Designing a minibinder for a bacterial histidine kinase

Target, from a bacterial signal transduction histidine kinase: MDTSGKLDSSASSFKILLAEDNPVNQKVAKRVLNHLGYQADIVNNGVEAIKAIANTAYDLILMDIQMPEMDGLETTKYIRKQESETQLPPIAIVAMTANATDDDQNLCRDAGMNDYISKPIQIEKLKNLLQYYESAKT

Starting binder, 92 residues: DDEEYRRLLMRFVKRAARVLEKAEEEERRELAEKFLRVIGLLLGYEEGRDKAIILLEAAEEMEDSELEEFFDWVLAFAEKNEIFRELRRKLQ

The target's site includes a helical stretch from Pro23 to His35, with nonpolar Val24, Val28 and Val32 beside basic Lys27, Lys30 and Arg31. Nearby are loop residues Asn22, Ala98 and Lys119 to Gln122, and helical Ile123 and Glu124. The binder faces the site mainly with helices 3 and 4.

All structures and binding changes here come from a model's predictions, and none is measured. Each mutant is built on and compared with the current lead, initially the starting binder.

1. Problem: What does Glu57Tyr + Trp73Lys do? Solution: It brings a large predicted loss, with no reliable bound pose. In the current lead, Glu57 (helix 3) lies against target Arg31, while Trp73 (helix 4) hydrogen-bonds to target Asn25 and covers Val28 and Pro120. Replacing that broad ring with a charged chain may leave the nonpolar patch uncovered, though Tyr57 could also contribute.

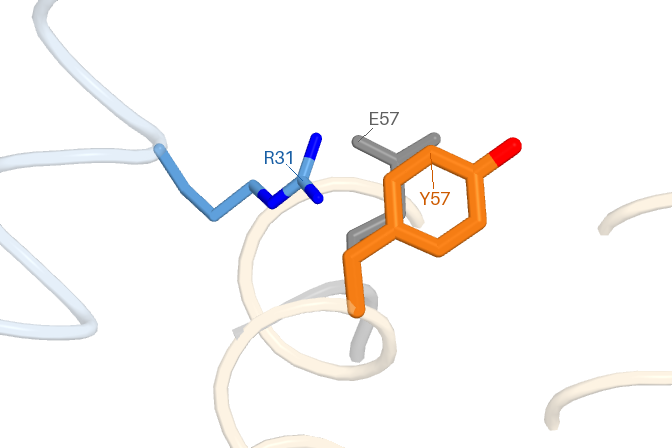
Glu57Tyr near target Arg31, overlaid on the earlier pose, with the old side chain gray, the new one orange and target residues blue. The close-ups each come from a single predicted structure, whose polar contacts are dashed; a bond that most other predictions lack is treated as absent in the text.

2. Problem: How does Ile54Val fare in helix 3? Solution: Predicted binding is essentially unchanged, so isoleucine stays. Both side chains rest against target Arg31, Val32 and His35, suggesting that isoleucine's extra carbon is dispensable.

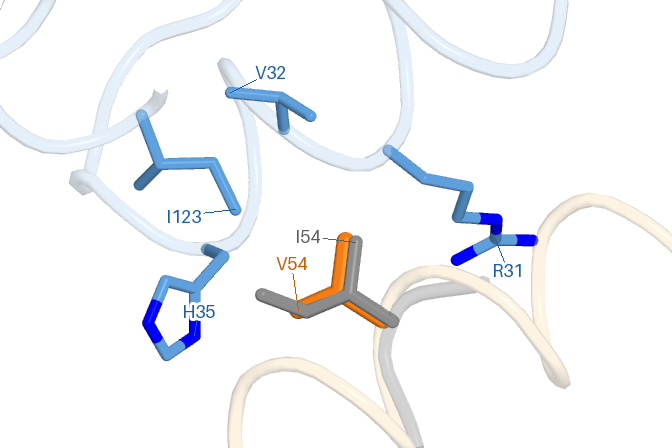
Ile54Val with target Arg31, Val32, His35 and Ile123.

3. Problem: What follows from Glu3Arg + Glu69Gln? Solution: Computed binding goes up, and this mutant becomes the current lead. Position 3 (helix 1) makes no lasting target contact. Gln69 (helix 4) keeps glutamate's hydrogen bond to target Asn22 and its contact with Val24. Binder Glu57 gains a salt bridge to target Arg31, which may help, but neither substitution can be credited alone.

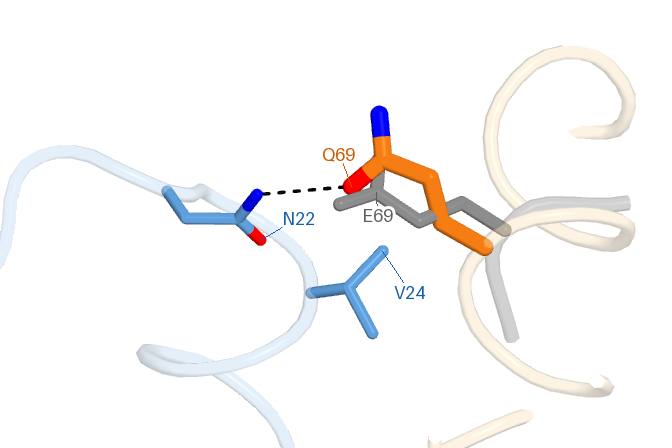
Glu69Gln with target Asn22 and Val24.

4. Problem: What is the effect of Ile83Glu in helix 5? Solution: It is expected to enhance affinity and is carried forward. Neither residue touches the target consistently, so the contacts leave the gain unexplained.

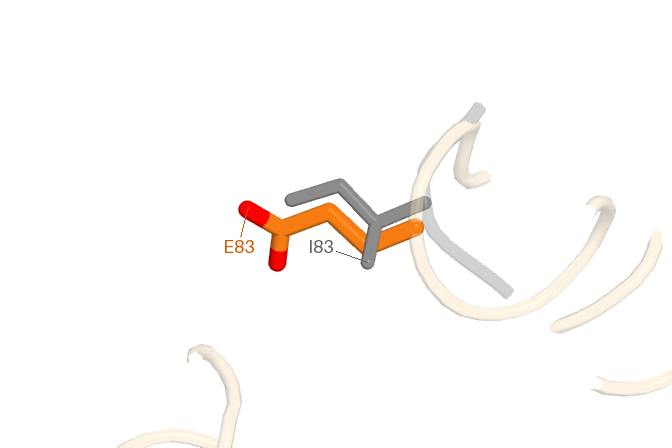
Ile83Glu, with no target residue near enough to draw.

5. Problem: How does Tyr5Phe + Arg15Lys + Ile54Val compare? Solution: The result is a predicted gain, and all three substitutions join the current lead. Positions 5 and 15 (helix 1) have no regular target partner, and Val54 again meets target Arg31, Val32 and His35. Ile54Val alone was neutral earlier, which hints at an indirect effect involving helix 1 without proving one.

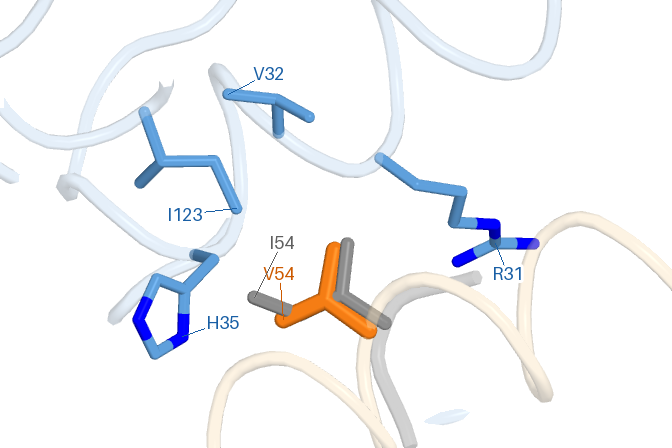
Ile54Val beside target Arg31, Val32, His35 and Ile123.

6. Problem: What happens with Leu36Arg + Asp72Asn + Glu82Pro? Solution: Predicted binding is reduced, and the mutant is set aside. These positions, in helices 2, 4 and 5, form no stable target contacts before or after. Target Gln122 loses binder Phe77 and meets binder Lys80 instead. A charge replacing leucine, or a proline in a helix, could disturb the binder's fold, but the cause is unresolved.

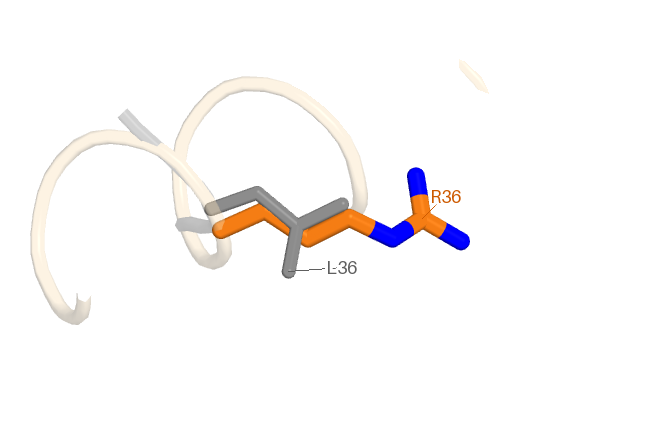
Leu36Arg, with no target residue within drawing range.

7. Problem: What does Val54Ala + Ala58Thr + Lys80Glu yield? Solution: Computed binding falls sharply, and the model cannot place the binder with confidence. In the current lead, Ala58 (helix 3) fits against target Val28 and Arg31. Lys80 (helix 4) lies on target Pro120 and hydrogen-bonds to the backbone of Ala98 and Lys119, a donor role glutamate cannot fill. Threonine may also crowd position 58, and Ala54 may leave a gap by target Val32.

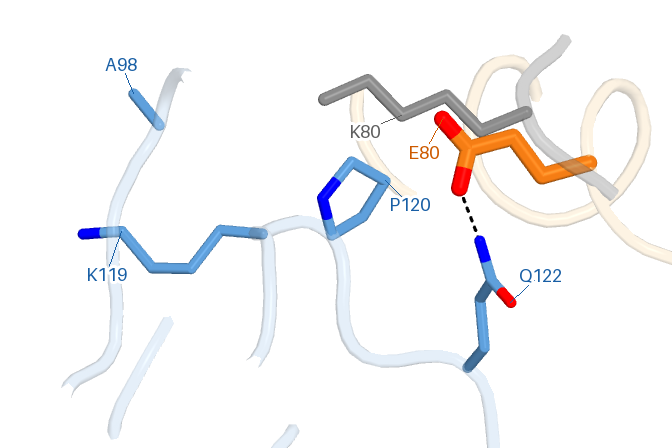
Lys80Glu with target Ala98, Lys119, Pro120 and Gln122.

8. Problem: What does Lys34Ala do in helix 2? Solution: It is computed to be unfavorable, so lysine remains. Neither side chain holds a target contact. Elsewhere, binder Glu61 settles against target Lys27 and binder Phe77 leaves target Gln122, shifts that do not clearly explain the loss.

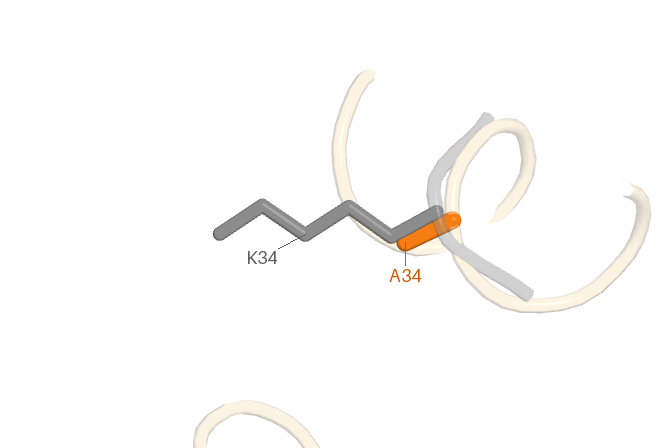
Lys34Ala, with no target residue close enough to show.

9. Problem: How does Lys80Trp perform? Solution: This substitution is expected to reduce affinity and is not kept. Tryptophan leans on target Gln122, giving up lysine's contact with Pro120 and its hydrogen bonds to the Ala98 and Lys119 backbone. A rigid ring probably reaches this loop's oxygen atoms less easily than a flexible, charged chain.

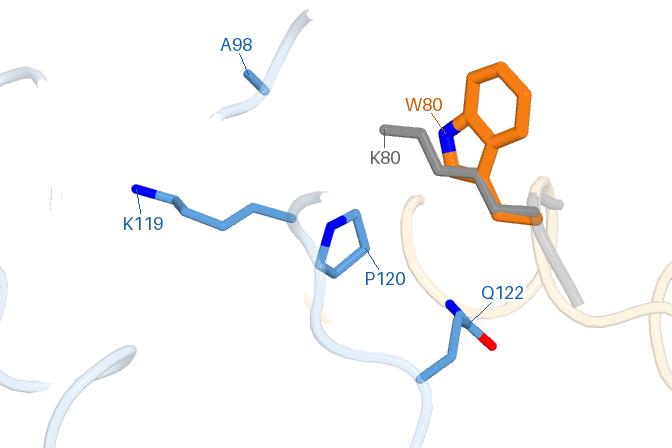
Lys80Trp with target Ala98, Lys119, Pro120 and Gln122.

10. Problem: What comes of Glu57Lys + Lys80Arg + Asn81Asp? Solution: Predicted binding is about the same, and the current lead stands. Position 57 only grazes target Arg31 with either charge, and loop position 81 loses a faint contact with target Gln122. Arg80 trades lysine's contacts for a hydrogen bond to target Ser118, perhaps compensating. Binder Phe77 and Lys51 part from target Gln122 and Ile123, respectively, so those contacts appear nonessential here.

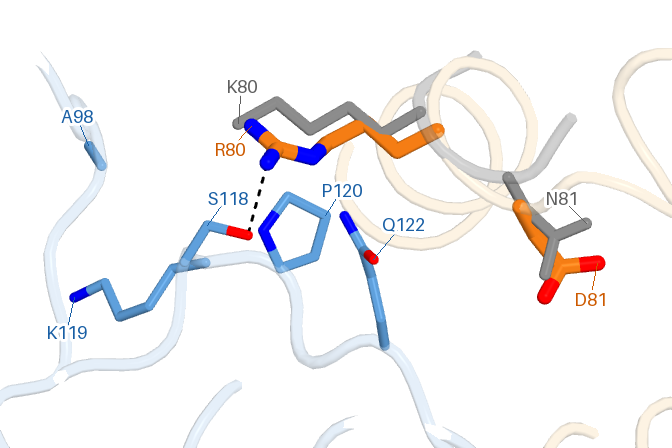
Lys80Arg + Asn81Asp with target Ala98, Ser118, Lys119, Pro120 and Gln122.

11. Problem: What is the outcome of Val54Leu + Ala58Ser + Phe70Ile? Solution: The combination is computed to be strongly unfavorable, with no dependable pose. Ala58 and Phe70 (helix 4) both meet target Val28 in the current lead. Adding a hydroxyl and removing a ring may spoil that nonpolar fit, and leucine branches differently from the valine and isoleucine tolerated at 54. Their separate effects are unknown.

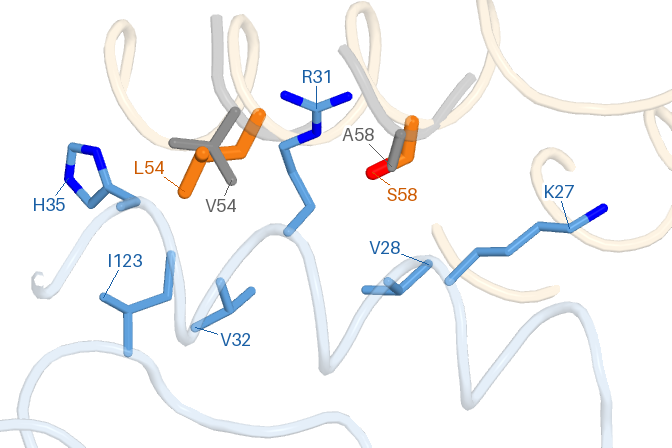
Val54Leu + Ala58Ser with target Lys27, Val28, Arg31, Val32, His35 and Ile123.

12. Problem: How does Met62Leu + Glu66Thr + Phe77Gln fare? Solution: Predicted binding is greatly reduced, leaving the pose uncertain. In the current lead, loop residue Met62 touches target Val24 and Lys27. In helix 4, Glu66 contacts target Pro23 and Val24 and forms a salt bridge with Lys27, while Phe77 spans target Pro120 to Ile123. Threonine cannot make that salt bridge and glutamine offers less nonpolar surface, so both ends of the interface may suffer.

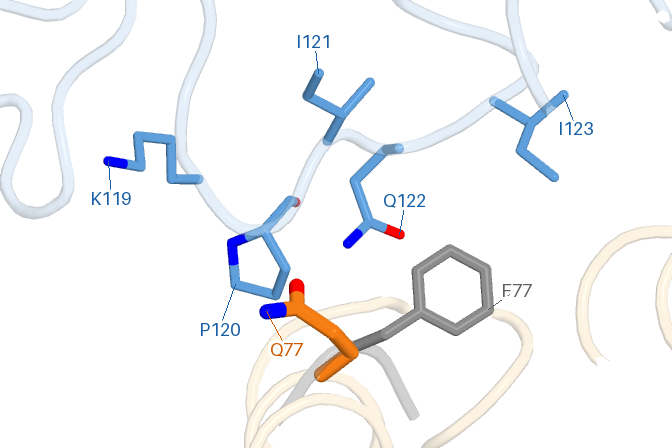
Phe77Gln, overlaid on the earlier pose, with target Lys119 through Ile123.

13. Problem: What does the reversion Gln69Glu do? Solution: Computed binding holds roughly level, and glutamine stays. In the current lead, Gln69 touches only target Val24. Glutamate keeps that contact and restores the hydrogen bond to target Asn22, which apparently adds little.

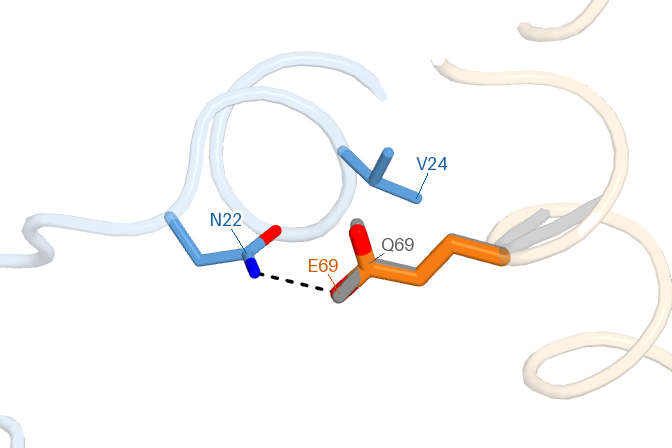
Gln69Glu with target Asn22 and Val24.

14. Problem: What results from Gln69Phe + Asn81Leu? Solution: The pair gives a predicted loss and is dropped. Phe69 rests on target Asn22 as well as Val24, while Leu81, like asparagine, just brushes target Gln122. Binder Phe84 reaches target Lys125, but binder Phe77 leaves target Ile123 and Lys80 loses its hydrogen bond to the target's Lys119 backbone. The added nonpolar bulk may shift helix 4.

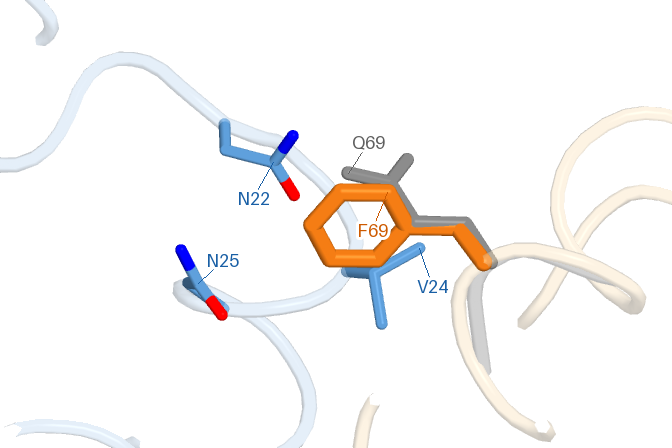
Gln69Phe with target Asn22, Val24 and Asn25.

15. Problem: What about Gln69Gly? Solution: There is no clear change in predicted binding, and the current lead is retained. Glycine scarcely reaches target Val24, so glutamine's contact there seems to contribute little.

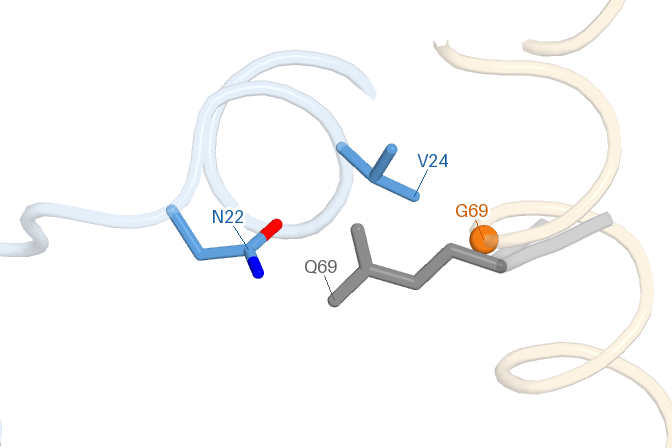
Gln69Gly with target Asn22 and Val24.

16. Problem: What does Glu61Thr + Glu66Met + Ala76Val produce? Solution: Computed binding goes down, and the mutant is not adopted. Thr61 (helix 3) keeps a backbone hydrogen bond with target Lys27 but lacks glutamate's salt bridges to Lys30 and Arg31. Met66 still touches target Pro23, Val24 and Lys27, without a salt bridge. Val76 (helix 4) meets target Pro120 as alanine did. Lost charge pairing is a plausible cause, although no substitution is isolated.

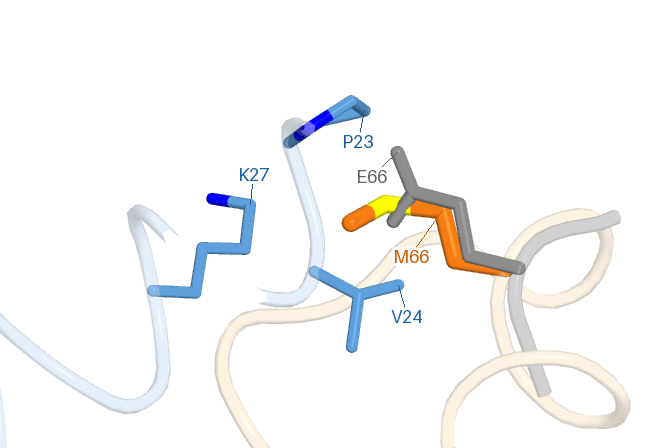
Glu66Met with target Pro23, Val24 and Lys27.

The best design overall is mutant 5, carrying Glu3Arg + Tyr5Phe + Arg15Lys + Ile54Val + Glu69Gln + Ile83Glu. It shows a large predicted gain over the start and a confidently modelled interface.

Final binder: DDREFRRLLMRFVKKAARVLEKAEEEERRELAEKFLRVIGLLLGYEEGRDKAIVLLEAAEEMEDSELEQFFDWVLAFAEKNEEFRELRRKLQ

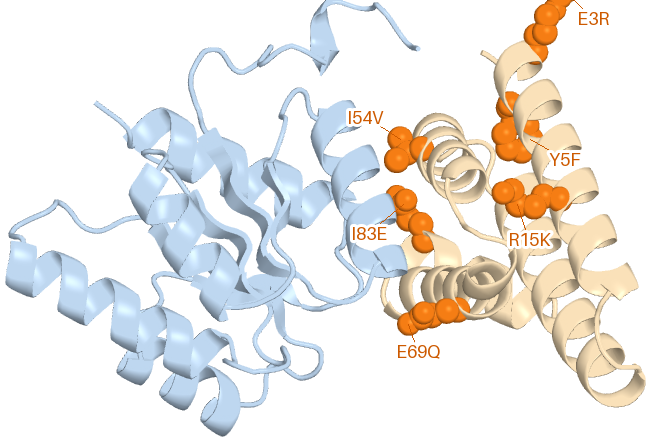
The final complex, with the target pale blue, the binder pale orange and side chains that differ from the start as orange spheres.

The predictions favor a nonpolar center flanked by polar partners. On the binder, that means small Ala58 and aromatic Phe70 and Trp73 around target Val28, with Trp73, Ala76 and Phe77 over target Pro120. Valine or isoleucine suits position 54, beside target Val32, and Met62 covers target Val24. Acidic side chains at 61 and 66 complement target Lys27, Lys30 and Arg31, while binder Lys51 pairs with target Glu124. Position 80 favors a long, flexible hydrogen-bond donor: lysine, or possibly arginine. Position 69 accepts glutamine, glutamate or glycine.

The predictions argue against Trp80 and Ala34, each unfavorable alone. Evidence from combined substitutions also discourages replacing the central aromatics, adding a hydroxyl at 58, removing the acids at 61 and 66, or placing an acid at 80. Positions without direct target contact deserve attention too, since Glu83 is favored for reasons the interface does not reveal.